The target was an AraC effector-binding domain-containing protein from Bacillaceae.

Target sequence: MEKVDPITISGVTEIRKKKLVGFRVVCEDMAGYGQVIPKASMVLDRRKGEIKNLVEPVKLIGAFKAAETCEEDDGYWVCYEVESFEDIPDGMASLTVPEETYAVLHFRGHASEIYSVYEHLHQWIEENGYNRSPEKWTLEIYSKWTETEDRLDLCDPIH

Starting binder sequence: MTIIERLQEAIRYAGEGDVERLREAVKEIFAVLLRRGVPFVVLQPIRSLKKRLAEGKITLERAREILEERLRFFQAHDQ

Modelled complex:
Amino acid sequence: MEKVDPITISGVTEIRKKKLVGFRVVCEDMAGYGQVIPKASMVLDRRKGEIKNLVEPVKLIGAFKAAETCEEDDGYWVCYEVESFEDIPDGMASLTVPEETYAVLHFRGHASEIYSVYEHLHQWIEENGYNRSPEKWTLEIYSKWTETEDRLDLCDPIH
Amino acid sequence: MTIIERLQEAIRYAGEGDVERLREAVKEIFAVLLRRGVPFVVLQPIRSLKKRLAEGKITLERAREILEERLRFFQAHDQ
């Protein structure tokens, strides 16, 4: 018997511009990202109090561009959203993600299961007559992120 | 061609010192992964390799090591 369905396609939505503060992670191999991204999120959580103007409720936001991009956009951004940029903490960076149209999938489960989840979202996008915009920001918006369970919206930019 | 076959081909080109065919093979691998839609941690190693090969900022030995690790990953997950 298959387990309880860990995914729900939420459909198409417009996500307004987001101002993000956090860390830009760049690694050359899978082992590096698998270790460094969780570590960066832990550091971000510990340093949350240094970040001014946080949007409530606080959600961990991952951002990346799937297609090749300029050097300053490259990598995986591990961030929180802010209302405005003010006194960006030492060692952190800012990123503005423009308003865009997204296909959104809600995922609940263990991080090891994410591989197949993207395939489901991309299949849904194609079947419903949309095109992916991989040169734009992909967003991973977490409402829960723990060692045992993540809950997040996978937001794939479309047109 | 499967992603595994494409990786095996790229590894062969790296071992032969065929930089141009290696670059093209890695471009093809990236295109497949981009169309398939995979998590960032699966996509990024190939994207980074593609970029560094295009820029001449990686040795063939290091490129082969990365491709061999990716081959092991996909053999474990696409079986």

Nothing here was measured experimentally; the structures and binding effects are all computational predictions.

In silico, the affinity of the F30W+K50L mutant declined relative to the parent sequence, at this point the starting binder. K50, on binder helix 3, had lain against target E68 and formed a salt bridge with it, while F30, on helix 2, had only grazed target A66, A67 and E68. The mutant could not be placed reliably on the target, so its contacts were unknown. Leucine cannot pair with a carboxylate, which may have been the cost, although the bulkier tryptophan could also have contributed. Neither mutation was kept.

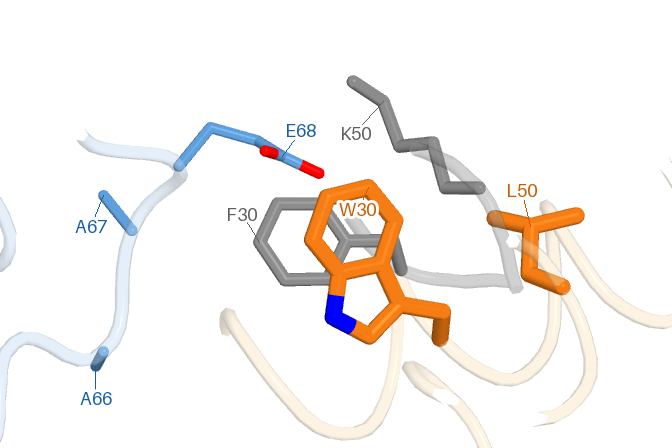
F30W+K50L beside target A66, A67 and E68, with the old side chains in gray, the new ones in orange and the target residues in blue. Here and below, any dashes link polar atoms that lie close in one sampled model; some don't hold up in repeat predictions, and the text doesn't count them.

Introducing F74W into the binder left its predicted affinity about the same. F74, on binder helix 4, had made only glancing contact with target Y115, and the tryptophan found no consistent partner. A larger aromatic ring apparently had little to offer at this edge of the interface, and the parent sequence was retained.

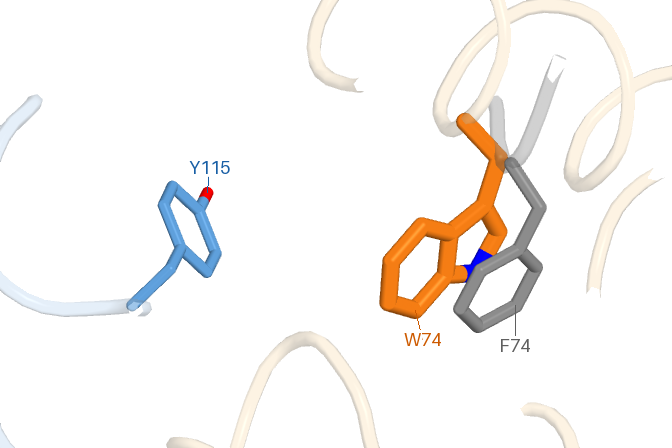
The binder's F74W mutation, shown with target Y115.

Under K50R+K51H, the modelled interface with the target became weaker. Both lysines sat on binder helix 3 facing acidic loop residues: K50 paired with target E68, and K51 brushed target E68 and D74. No trustworthy binding arrangement emerged for the mutant. Arginine preserves the positive charge but changes its shape and reach, whereas histidine is shorter and mostly neutral, so either could have disturbed the match to this acidic patch. Both lysines stayed.

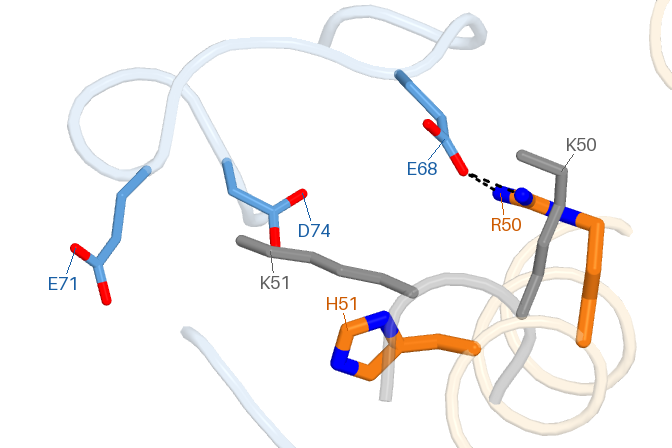
K50R+K51H with target E68, E71 and D74.

The computed affinity of the V38M+V41S mutant fell below that of the parent sequence. V38, in the binder loop leading into helix 3, had rested against target Y115, and V41, early in that helix, against target Y33. The mutant's position on the target was too uncertain to show what replaced these contacts. Compact nonpolar side chains may suit the two tyrosine rings better than a long, flexible methionine or a small, polar serine, but the mutations were not tested separately. They were discarded.

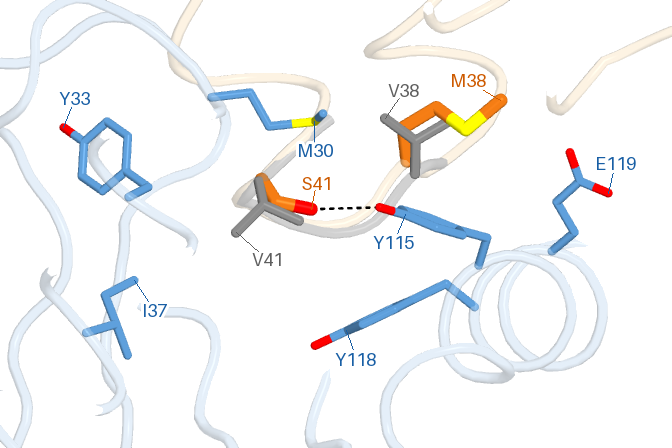
V38M+V41S among target M30, Y33, I37, Y115, Y118 and E119.

Introducing V19P+Q44H raised the binder's predicted affinity. Position 19, on binder helix 2, made no lasting contact with the target as either valine or proline. On helix 3, Q44 had touched and hydrogen-bonded to target Y33, and H44 did both with target D74 as well as Y33. An imidazole ring offers polar nitrogens on a rigid, flat frame, which plausibly suited a site between a tyrosine and an aspartate.

Elsewhere, binder V41 reached target M30, binder R47 settled against target A67, and binder R62 gained a salt bridge to target E28, while binder F40 lost touch with target I37. This mutant alone could not divide the credit between its mutations. Both entered the parent sequence.

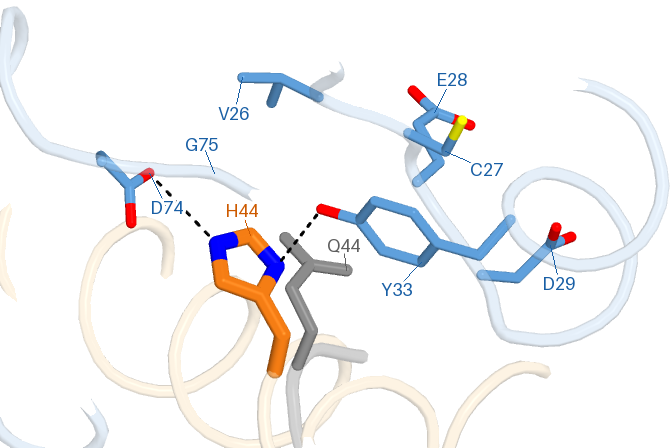
Q44H with target Y33, D74, G75 and the stretch from V26 to D29.

With I58T+H77R, the interface was predicted to become stronger. Position 58, in a binder loop, had no regular target partner before or after. H77, on helix 4, had also lacked one, but R77 lay along target Y115 and hydrogen-bonded to target S116. Arginine's greater reach offered a possible explanation, though an effect of T58 on the binder itself could not be excluded. Both mutations were carried forward.

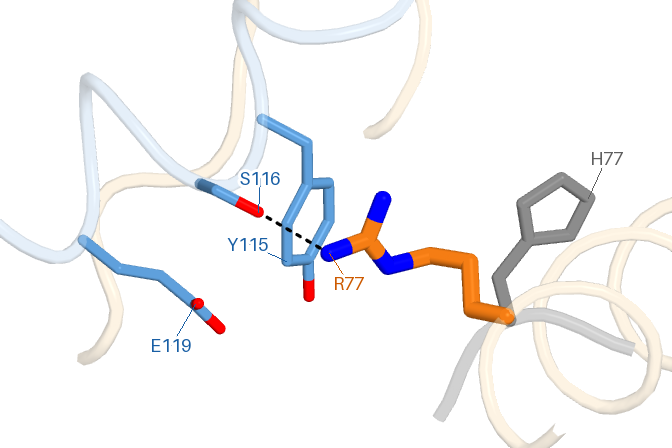
H77R with target Y115, S116 and E119.

In silico, the affinity of the H44Q mutant declined sharply relative to the parent sequence. The restored glutamine on binder helix 3 still touched target Y33, but it lost the histidine's hydrogen bond to that residue and all contact with target D74. The surroundings shifted too: binder V41, P45 and R47 came away from target M30, D29 and A67 respectively, while binder F40 regained target I37 and binder S48 and I66 met target M30. Because this reversion changed only position 44, it showed that the histidine itself mattered to the prediction, probably by linking target Y33 and D74. H44 was retained.

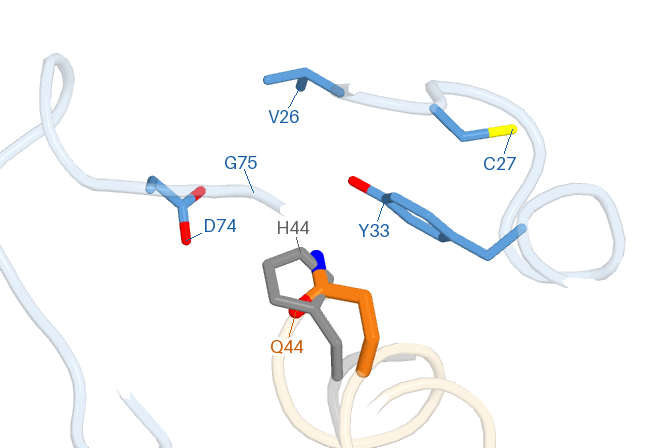
H44Q with target V26, C27, Y33, D74 and G75.

Introducing V42M+P45K greatly lowered the binder's expected affinity. On helix 3, V42 had sat between target M30 and Y115, and P45 had lain against target D29. The mutant gave no dependable model of the complex. A lysine near an aspartate might look attractive, but both replacements were longer and could have crowded a close-fitting surface, and removing proline could also have altered the shape of the helix. The parent sequence was unchanged.

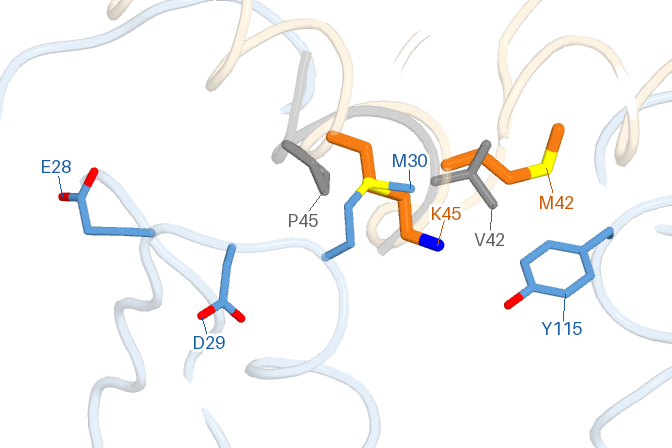
V42M+P45K with target E28, D29, M30 and Y115.

Under G17A+R77H, the modelled interface became neither appreciably stronger nor weaker. Binder loop position 17 had no persistent target contact as glycine or alanine. On helix 4, the return to histidine removed the hydrogen bond to target S116 and left only a faint contact with target Y115. That this cost so little cast doubt on R77 as the sole source of the earlier gain from I58T+H77R, unless A17 compensated in some way. The parent sequence kept G17 and R77.

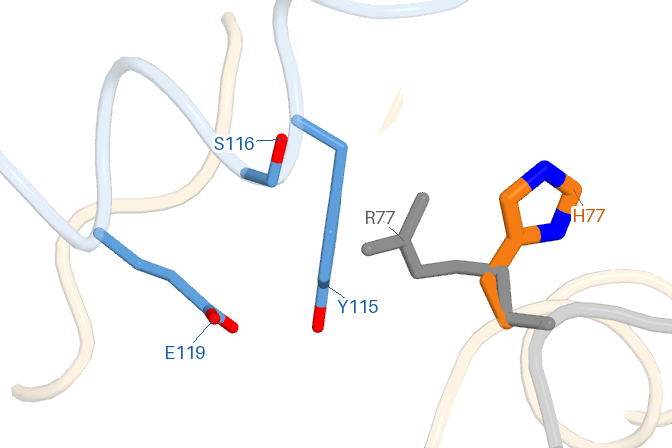
R77H with target Y115, S116 and E119.

The computed affinity of the F30R+H44R mutant dropped far below that of the parent sequence. F30, on binder helix 2, had by now been resting against target E68, and H44 had bridged target Y33 and D74. Although each arginine was introduced near an acidic target residue, no reliable binding mode was found. The result agreed with the earlier cost of replacing H44 and suggested that positive charge could not substitute for the ring's geometry, but F30R might have shared the blame. Both were dropped.

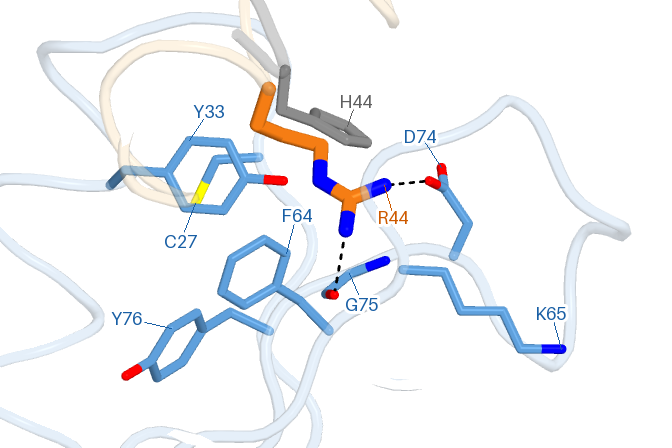
H44R with nearby target residues, including Y33, F64, D74 and Y76.

Introducing R23Q+R52L cut the binder's predicted affinity substantially. Position 23, on helix 2, did not engage the target consistently in either form. R52, on helix 3, had leaned on target E28, whereas L52 only skimmed target M30. Binder H44 also lost its close fit against target D74, and binder V41 and P45 parted from target M30 and D29. New contacts from binder F40 to target I37, and from binder S48 and I66 to target M30, echoed the shift seen with H44Q. Removing positive charge from a binder facing an acidic surface may have unsettled the fit. Both arginines stayed.

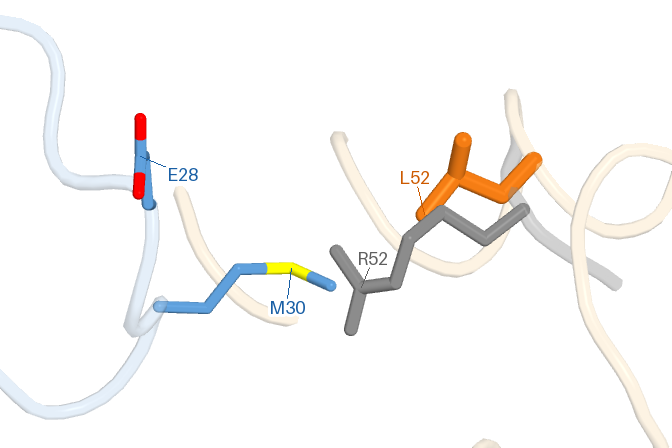
R52L with target E28 and M30.

Under F40V+R47N, the interface was predicted to become much weaker. Both residues had been extensively engaged from binder helix 3. F40 had nestled among target Y33, F64, G75 and Y76. R47 had hydrogen-bonded to the backbone of target K65, A66 and A67, lain against A67 and E68, and formed a salt bridge with target D74. The mutant could not be positioned with any certainty. Valine was probably too small for the aromatic pocket, and asparagine lacks arginine's length and charge, but their separate costs were unknown. Neither was adopted.

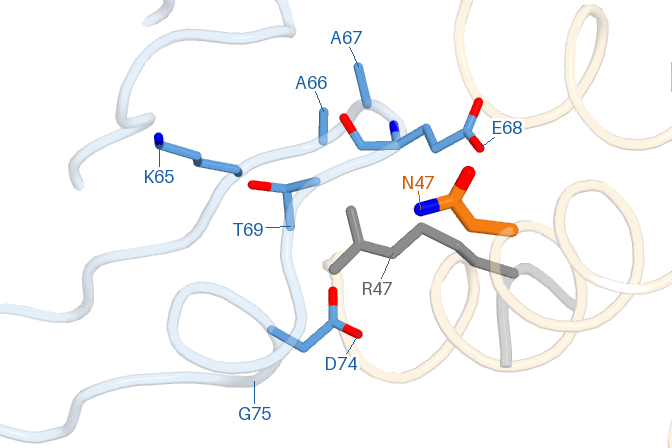
R47N with the target loop from K65 to T69, along with D74 and G75.

In silico, the affinity of the R47K mutant improved over the parent sequence. From the same place on binder helix 3, lysine preserved the salt bridge to target D74 and the hydrogen bonds to the backbone of target K65 and A67. It gave up the bond to target A66 and the close contact with A67 and E68, and a backbone hydrogen bond between binder R36 and target H122 also disappeared. These losses did not explain the gain, though lysine's compact charged tip may have fitted the loop more comfortably than arginine's broad one. K47 joined the parent sequence.

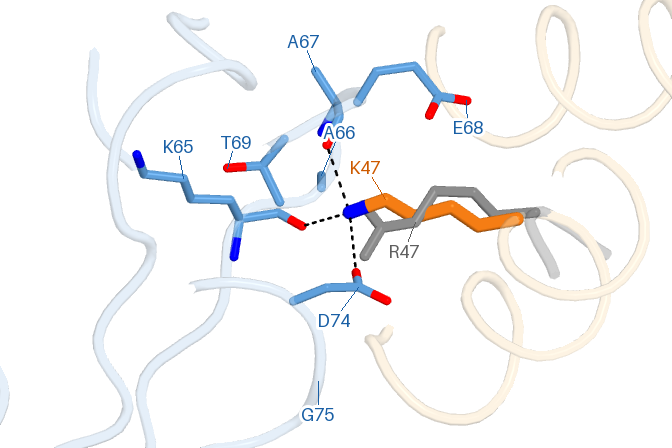
R47K with target K65 to T69, D74 and G75.

Introducing K47R+R77H lowered the binder's modelled affinity by a wide margin. On helix 3, R47 recovered its earlier contacts with target A66, A67 and E68, while on helix 4, H77 lost the arginine's hold on target Y115. Binder R36 gained a hydrogen bond to target Y115 and a backbone hydrogen bond with target H122. Added contacts again proved a poor guide. The decline fitted a preference for lysine at position 47, although R77H could have deepened it. The parent sequence kept K47 and R77.

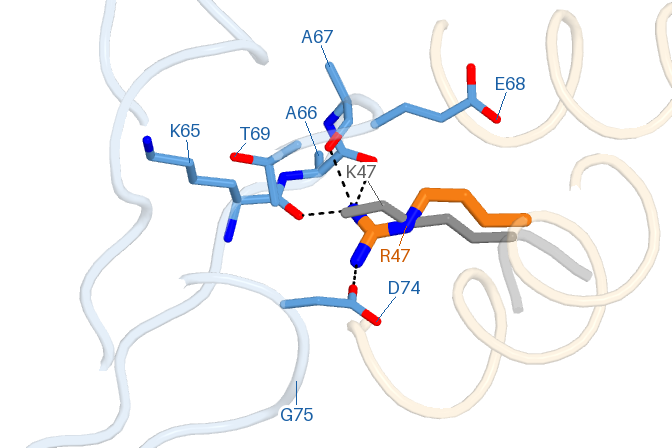
K47R with target K65 to T69, D74 and G75.

Under R70L+D78E, the computed interface became stronger. Both positions lay on binder helix 4, and neither acid at position 78 had a stable target partner. L70 touched target M30, as R70 had, and a nonpolar leucine is plausibly a better neighbor for methionine. Next door, binder E69 gained a hydrogen bond to the backbone of target M30, though it also approached the like charge of target D29. Binder R36 regained its backbone hydrogen bond with target H122, and binder V41 lost contact with target M30. Neither mutation was isolated, and both were carried forward.

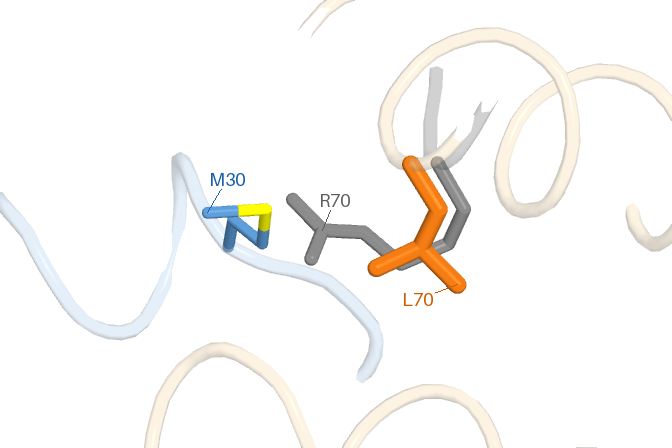
R70L with target M30.

The predicted affinity of the P45I mutant declined steeply relative to the parent sequence. P45, on binder helix 3, had fitted against target D29 and M30, and isoleucine extended this contact to target E28 and Y33. Binder V41 regained target M30, and binder R36 met target E119 in a salt bridge. However, binder F30, L34 and P39 lost their contacts with target E68, A67 and Y118 respectively. The larger side chain, or the loss of proline's backbone constraint, may have tilted the binder and traded distant contacts for local ones. P45 was retained.

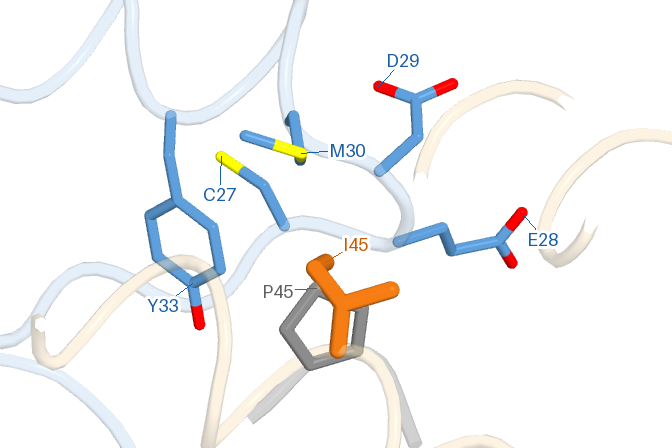
P45I with target C27, E28, D29, M30 and Y33.

The best design was the parent sequence established by R70L+D78E. It carried V19P+Q44H+R47K+I58T+R70L+H77R+D78E, had a confidently modelled interface, and was predicted to bind far better than the starting binder.

Final binder sequence: MTIIERLQEAIRYAGEGDPERLREAVKEIFAVLLRRGVPFVVLHPIKSLKKRLAEGKTTLERAREILEELLRFFQAREQ

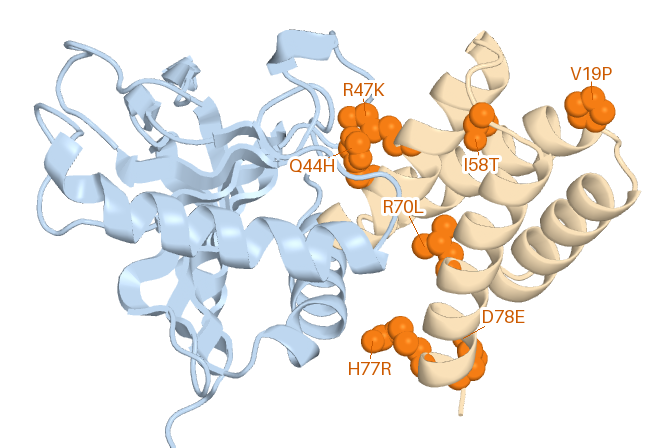
The whole final complex, with the target in pale blue, the binder in pale orange and the side chains that differ from the start as orange spheres.

The predictions favored an interface built around binder helix 3. The clearest preferences, each supported by a single mutation, were histidine over glutamine at 44 to link target Y33 and D74, lysine over arginine at 47 to join target D74 to the backbone of target K65 and A67, and proline over isoleucine at 45 against target D29 and M30. Paired mutations gave less direct support for an aromatic F40 in the pocket lined by target Y33, F64 and Y76, compact valines at binder positions 38, 41 and 42 against target Y115 and Y33, and a nonpolar L70 beside target M30.

Around that core, the favored design met the target's acids with basic side chains: binder K50 at target E68, binder R52 at target E28, and binder R62 at target E28 and D29. Binder R77 reached target Y115, S116 and E119, though its own contribution remained uncertain. The predictions argued against replacing H44, enlarging the close-fitting residues early in helix 3, shrinking F40 and residue 47 together, or stripping positive charge from the rim. They also gave no reason to prefer a side chain merely because it touched more of the target.